A tyrosine, set in a loop and surrounded by a largely acidic surface, is the most distinctive residue of this site on Immunity protein 68 from Paenibacillus. The binder is a helical minibinder of 94 residues. Every structure and outcome here is a computer prediction, and none has been measured.

Target sequence: MFEIKYRIIVDESHWKKMNLEQIEKEGGIEGFFQLNLHSVDYGYCHDRELAEGEEGFDIISTWLSNLLEVCLLIDDTKYVAIKDTESYNTWLEFISADNDLLVSVIQSDSFISEYVITKPLENRVYPEWRDITVKREEFIEEVIINTKKFISDLAQINPFISMSQRLVQLQSMLEKVSQ

Starting binder: MSPEQRRAKRILRKSLPSLEKSSSPEEALALVKEAARLVRRGEVDRLLEEAGVEVGLALYYVKRVFDEDEVEEFLEAVERARSWEEVLRLARRL

Here is the predicted structure of the unmutated complex.
């Protein structure tokens, strides 16, 4: 079982009024983002009323983009790691094994400027769970479904968001994975 | 607020639920208070030896990218916090 949960946390009245130029200047789409793999999880997402001053601390668009890259690369490389960009040194590691993916949380002190890599990090450690097995087809389908939903959610806020470079790239990657 | 400051806030705020998940609220409070003390004193080598190194590095990053007076007030408040909920509120106000 592989499930994605996210919650967009933006000032919708502000985002609704922005034109494309203003949207291009914004960072990614902030919120909560959580992966659930059987009995373990990574990240954080809740449905409660937001506390005073509570903001999202993940970039949902970056997570989905990086997960789509896993979908595109994993069959050829057999190994992909993607960085949790809102962490100091934590990554998710994906290893292809037949019809399955082995997923692990890793940490590494290695300095690497890329956020998606296909060669194992030097000196990596496994601070949490390791080698959790998920079905490759279930992983890919869940990423596709949530990316489609995310794009739809954003279009309801402001159609100009879908025209931004970030979302055009996300849509392009989604199309490649869906082929 | 600069993009780097926004990222430092996100990293810090994200580290707190992670710490709470791996420990009790009482232990999480003790760890974050010790991390704040070490960061205020510049004792980074000791951060690497402590449990809760992730939150300590997050606090160190905040110290590097926020205004000196704002950071000192924040770290002092974290060090004086009496509950985990107070730490969460402080992080949200940063």
């Amino acid at each position: 079982m592989f499930e994605i949960k996210y919650r967009i946390i933006v000032d919708e009245s502000h985002w609704k009024k922005m034109n494309l130029e203003q949207i291009e200047k914004e960072g990614g789409i902030e919120g909560f983002f959580q992966l659930n793999l059987h009995s373990v999880d990574y990240g954080y997402c809740h449905d409660r009323e937001l506390a005073e001053g509570e903001e999202g601390f993940d970039i949902i668009s970056t997570w989905l983009s990086n997960l789509l890259e896993v979908c595109l690369l994993i069959d050829d490389t057999k190994y992909v790691a993607i960085k949790d960009t809102e962490s100091y040194n934590t990554w998710l590691e994906f290893i292809s094994a037949d019809n399955d993916l082995l997923v692990s949380v890793i940490q590494s002190d290695s300095f690497i400027s890329e956020y998606v890599i296909t060669k194992p990090l030097e000196n990596r450690v496994y601070p949490e769970w390791r080698d959790i097995t998920v079905k490759r087809e279930e992983f890919i389908e869940e990423v596709i479904i949530n990316t489609k939903k995310f794009i739809s959610d954003l279009a309801q806020i402001n159609p100009f968001i879908s025209m931004s470079q970030r979302l055009v790239q996300l849509q392009s990657m989604l199309e490649k994975v869906s082929q | 607020m600069s993009p780097e400051q926004r990222r430092a806030k996100r990293i810090l705020r994200k580290s707190l639920p992670s710490l709470e998940k791996s420990s009790s609220p009482e232990e999480a409070l003790a760890l974050v208070k010790e991390a704040a003390r070490l960061v205020r004193r510049g004792e980074v080598d000791r951060l690497l030896e402590e449990a809760g190194v992730e939150v300590g590095l997050a606090l160190y990053y905040v110290k590097r990218v926020f205004d000196e007076d704002e950071v000192e007030e924040f770290l002092e408040a974290v060090e004086r916090a009496r509950s985990w909920e107070e730490v969460l509120r402080l992080a949200r106000r940063l």

In the starting model, the binder's first helix lays arginines and lysines against the target's carboxylates and Phe57. The fourth helix meets the loop tyrosine, target Tyr88, and the sixth reaches the target loop around Gly53. Each mutant is made from the running best and compared with it.

Were the binder to take on arginine 92 to tyrosine, the predicted result would be about the same binding. Arg92, in the sixth helix, lies against target Gly53 and Glu54, and the tyrosine does likewise. A positive charge seems dispensable here if another large, flat side chain covers the loop. The starting design remains the running best.

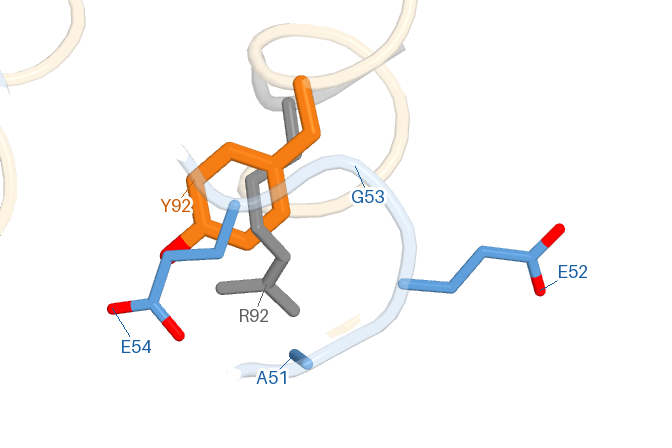
Arginine 92 to tyrosine beside target Ala51, Glu52, Gly53 and Glu54, with the old side chain in gray, the new one in orange and the target's residues in blue. Throughout, dashed lines are the polar contacts of just the one model drawn; only those that persist from model to model count as bonds in the text.

Consider arginine 92 to glutamine. Relative to the running best, predicted affinity is greatly lowered. Glutamine hydrogen bonds to the backbone of target Gly53 but gives up the packing against the loop, and binder Arg10 no longer rests on target Glu86. The new bond apparently cannot make up for the lost surface contact.

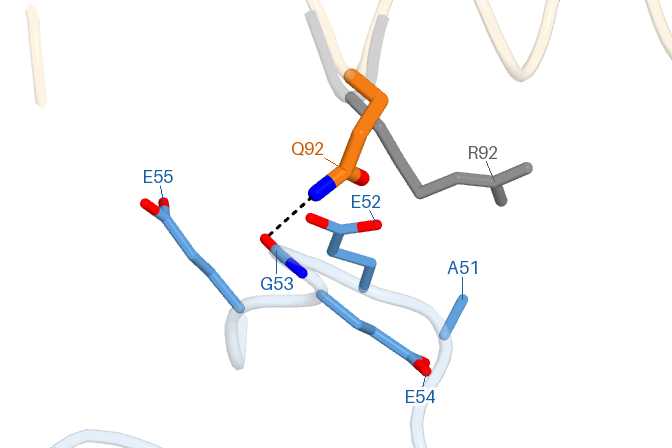
Arginine 92 to glutamine, with the target stretch from Ala51 to Glu55.

Within the binder, the arginine 92 to leucine change sharply decreases computed affinity. Leucine keeps contact with target Glu54 but not Gly53. Binder Lys21 gains a hydrogen bond to the backbone of target Gly43, while binder Arg10 loses its packing against target Ile59 and Glu86. Taken together, the mutants at 92 suggest that reach and breadth matter more than hydrophobicity. Arg92 stays.

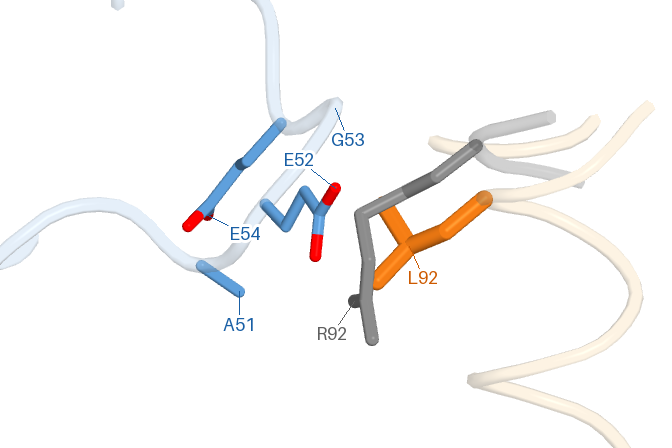
Arginine 92 to leucine, with target Ala51, Glu52, Gly53 and Glu54.

Introducing lysine 14 to phenylalanine is expected to lower binding substantially. In the first helix, Lys14 lies along target Phe57, Asp58 and Glu86 and forms salt bridges with Asp58 and Asp84. The mutant cannot be placed on the target with confidence, so its contacts are unknown. A bulky, uncharged ring probably fits poorly among carboxylates that had a positive partner.

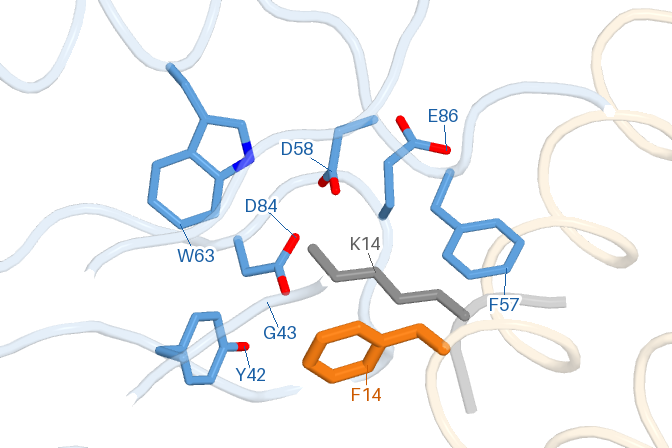
Lysine 14 to phenylalanine, with target residues including Phe57, Asp58, Asp84 and Glu86.

Mutant lysine 9 to arginine, set against the running best: predicted binding is better. Lys9, also in the first helix, only grazes target Glu55, whereas arginine forms a salt bridge with it. The charge is unchanged, so the gain likely comes from the longer reach of the guanidinium group and its good fit to a carboxylate. This mutant becomes the running best, and Arg9 is carried forward.

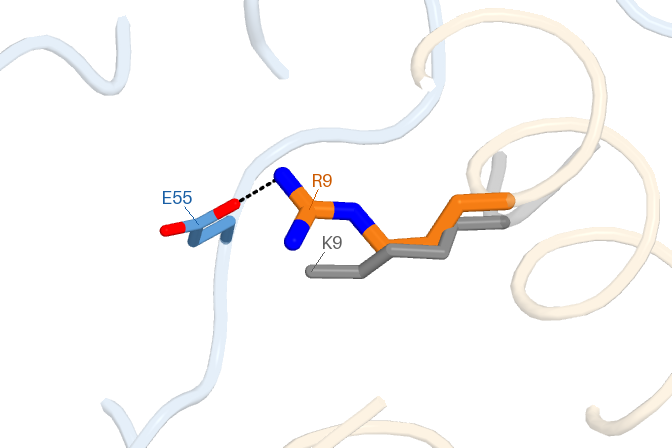
Lysine 9 to arginine, with target Glu55.

With leucine 57 to arginine, the modelled result is a loss of binding. Binder Leu57, in the fourth helix, leans on target Tyr88. Arginine keeps that contact and adds a salt bridge to target Asp109, while binder Arg10 loses touch with target Ile59. The contacts do not clearly explain the drop, though leucine may be the better partner for the ring. Leu57 is kept.

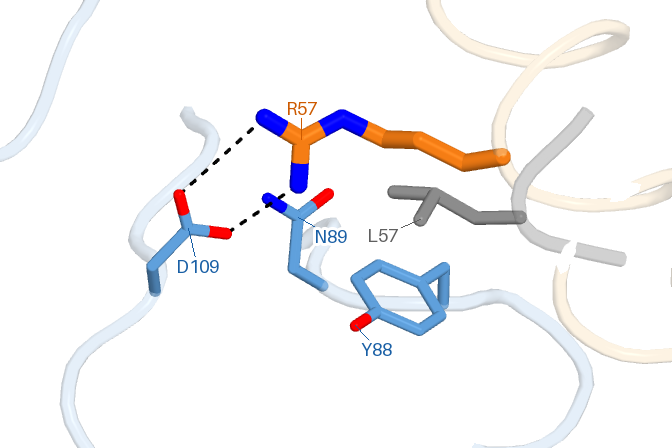
Leucine 57 to arginine, with target Tyr88, Asn89 and Asp109.

Consider arginine 13 to isoleucine. Predicted affinity falls far below that of the running best. Arg13, in the first helix, both pairs with target Glu55 and lies against Phe57, and isoleucine keeps only the ring contact. Binder Glu54 also comes close to the like charge of target Glu128, and binder Arg10 leaves target Ile59. The position appears to need charge as well as nonpolar surface.

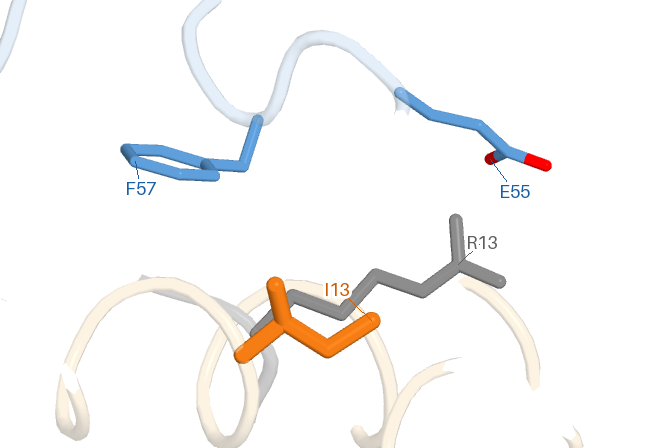
Arginine 13 to isoleucine, with target Glu55 and Phe57.

The lysine 21 to phenylalanine change greatly decreases the binder's predicted affinity. Lys21, farther along the first helix, makes a salt bridge with target Asp41. Phenylalanine finds no lasting contact with the target, and binder Arg10 again loses target Ile59. The ion pair probably helps secure this end of the helix, so the lysine stays.

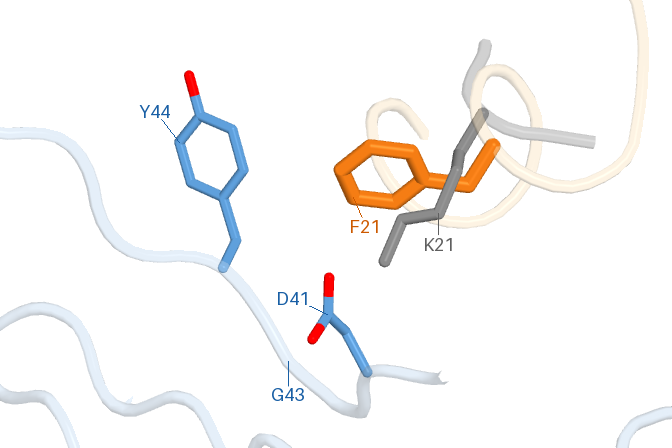
Lysine 21 to phenylalanine, with target Asp41, Gly43 and Tyr44.

Introducing valine 87 to leucine is expected to leave binding essentially intact. Neither side chain at this sixth-helix position makes a persistent contact with the target, which is consistent with a conservative swap having little effect. The mutation is not carried forward.

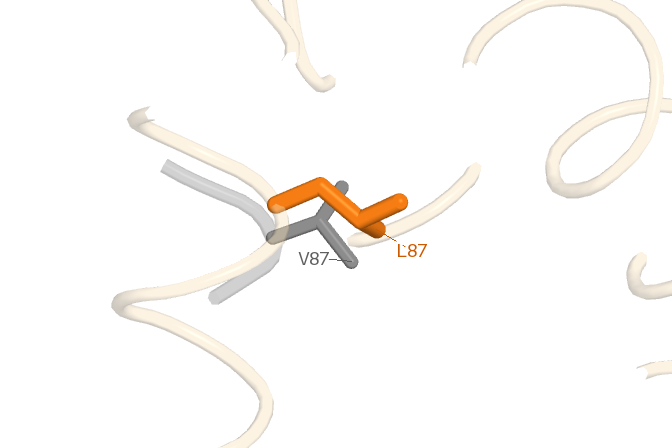
Valine 87 to leucine, with no target residue close enough to be drawn.

Mutant glutamate 54 to tyrosine, against the running best: computed binding is worse. Binder Glu54, in the fourth helix, only brushes target Thr90 and Gln107 at this stage. Tyrosine lies against Gln107 and hydrogen bonds to target Glu128. It makes more contact yet fares worse, a result the contacts alone do not explain. The glutamate stays.

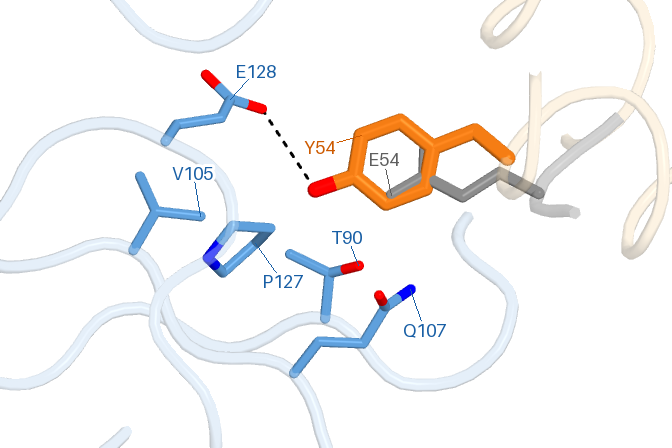
Glutamate 54 to tyrosine, with target residues including Thr90, Gln107 and Glu128.

Were the binder to take on isoleucine 11 to glycine, the predicted result would be an improvement in binding. Ile11, in the first helix, presses against target Glu86 and Ser87, while glycine makes only glancing contact with Glu86 and Tyr88. Binder Arg7, a turn away, now lies against both of those residues and hydrogen bonds to the Glu86 backbone, although binder Lys14 loses its packing with target Asp58.

Glycine usually costs a helix some stability, but here removing the side chain seems to let the target loop settle closer. In this model binder Glu54 is also closely engaged, lying against target Ser87 and Tyr88 and hydrogen bonding to the backbone of Tyr88, Asn89 and Thr90 and to the Thr90 side chain. The mutant, carrying Arg9 and Gly11, becomes the running best.

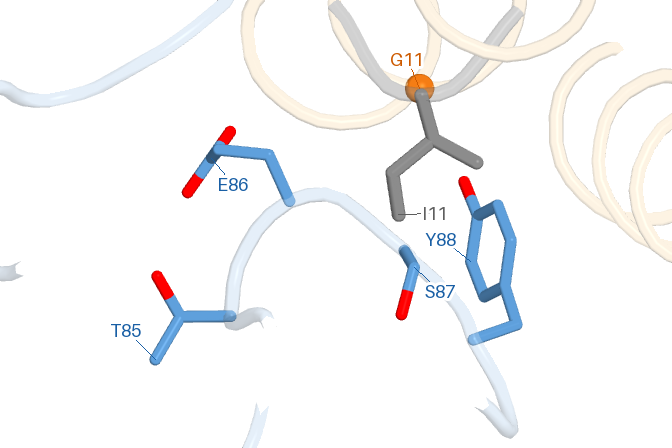
Isoleucine 11 to glycine, with target Thr85, Glu86, Ser87 and Tyr88.

Consider glutamate 54 to asparagine. Relative to the running best, predicted affinity is lowered. The shorter, neutral side chain loses the glutamate's hydrogen bonds and just skims target Tyr88. Binder Arg7 loses its salt bridge, backbone hydrogen bond and packing with target Glu86, while binder Lys14 regains its packing with target Asp58. Asparagine probably lacks the reach and the charge to hold the loop as the carboxylate does.

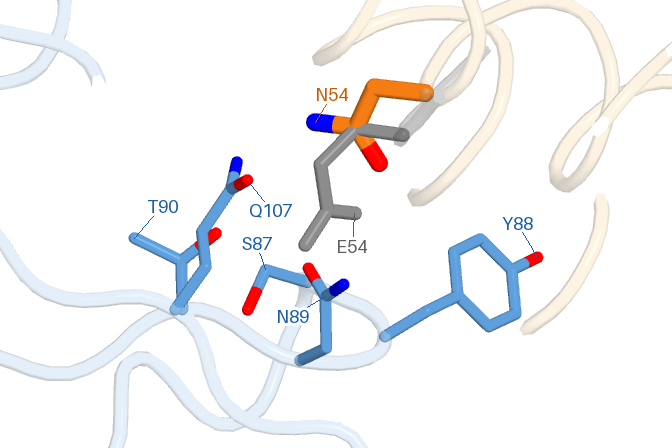
Glutamate 54 to asparagine, with target Ser87 to Thr90 and Gln107.

Within the binder, the arginine 10 to isoleucine change steeply decreases modelled affinity. Arg10, in the first helix, forms salt bridges with target Glu30 and Glu86 and rests on Phe57. Isoleucine touches target Glu55 and Phe57 but cannot pair with an acid. Binder Arg13 gains packing with Glu55, while binder Arg7 loses its bonds to the backbone of target Thr85 and Glu86 and its packing with Glu86. As at position 13, nonpolar contact alone seems insufficient.

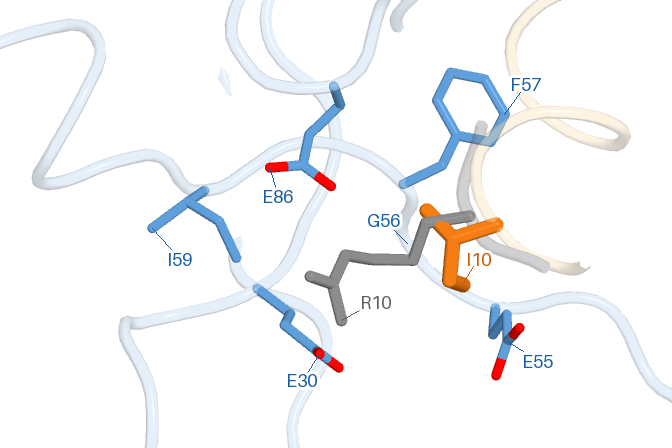
Arginine 10 to isoleucine, with target residues including Glu30, Glu55, Phe57 and Glu86.

Introducing proline 17 to glutamate is expected to lower binding. Pro17, in the first helix, sits against target Tyr44 and Phe57, and glutamate reaches the same rings. Binder Lys14 gains packing with target Asp84, and binder Arg92 loses contact with target Ala51. These small shifts explain little, but a negative charge on an acidic surface may be a poor substitute for proline's compact, nonpolar ring.

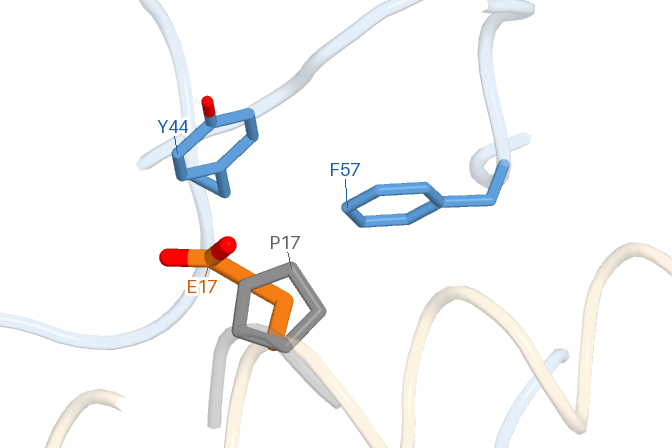
Proline 17 to glutamate, with target Tyr44 and Phe57.

Mutant glutamate 54 to methionine, against the running best: predicted binding is far worse. Methionine makes none of the hydrogen bonds to the loop and has only marginal contact with target Tyr42, Gln107 and Glu128. Binder Arg7 again loses its hold on target Glu86. Tyrosine, asparagine and methionine all fall short at this position, which suggests that the carboxylate itself matters.

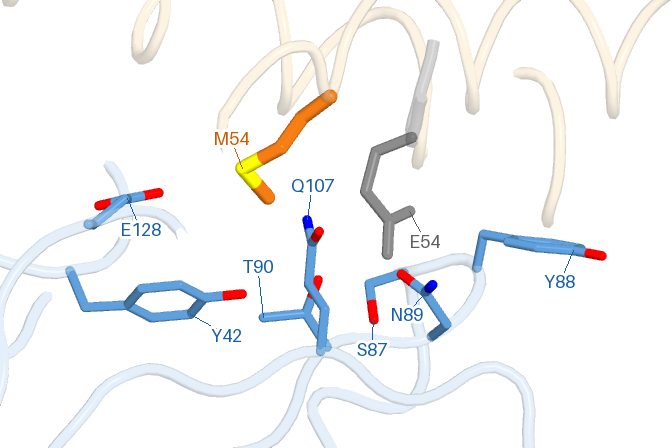
Glutamate 54 to methionine, with target residues including Tyr42, Tyr88, Thr90, Gln107 and Glu128.

With alanine 58 to glycine, the computed result is a loss of binding. The methyl group of binder Ala58, in the fourth helix, sits against target Tyr88, which glycine hardly reaches. Binder Arg7 loses the same interactions with target Glu86, and binder Lys14 regains packing with target Asp58. Whereas the isoleucine at 11 may have crowded the loop, this methyl seems to support it, and glycine may also loosen the helix. Ala58 is kept.

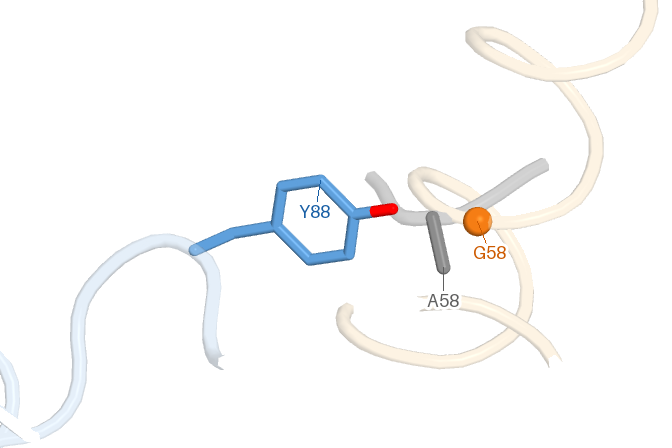
Alanine 58 to glycine, with target Tyr88.

The best design overall carries lysine 9 to arginine and isoleucine 11 to glycine. It is predicted to bind far better than the start, and its interface is modelled with confidence.

Final binder: MSPEQRRARRGLRKSLPSLEKSSSPEEALALVKEAARLVRRGEVDRLLEEAGVEVGLALYYVKRVFDEDEVEEFLEAVERARSWEEVLRLARRL

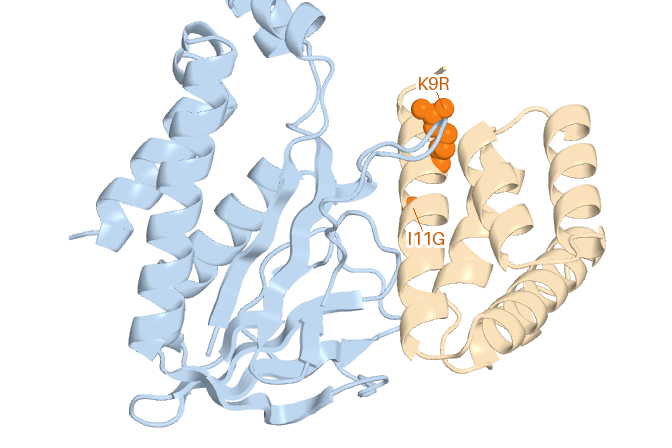
The whole final complex, with the target in pale blue, the binder in pale orange and the side chains that differ from the start as orange spheres.

For this target, the predictions favor a first helix with long, positive side chains facing the acids. Binder Arg9 and Arg13 pair with target Glu55, Arg10 with Glu30 and Glu86, Lys14 with Asp58 and Asp84, and Lys21 with Asp41. Binder Arg10, Arg13 and Lys14 also cover target Phe57, as does the compact Pro17. Glycine at binder position 11 appears to leave room for Arg7, itself never mutated, to engage the target loop from Thr85 to Tyr88.

On the fourth helix, the predictions favor a glutamate at 54 to accept hydrogen bonds from target Tyr88 to Thr90, with binder Leu57, Ala58 and the untested Tyr61 around the Tyr88 ring. Binder position 92 suits a large side chain, arginine or tyrosine, across target Gly53 and Glu54. They disfavor hydrophobic replacements for the salt-bridging residues, isoleucine at 11, glutamate at 17, arginine at 57, glycine at 58, glutamine or leucine at 92, and every tested substitute for the binder's Glu54.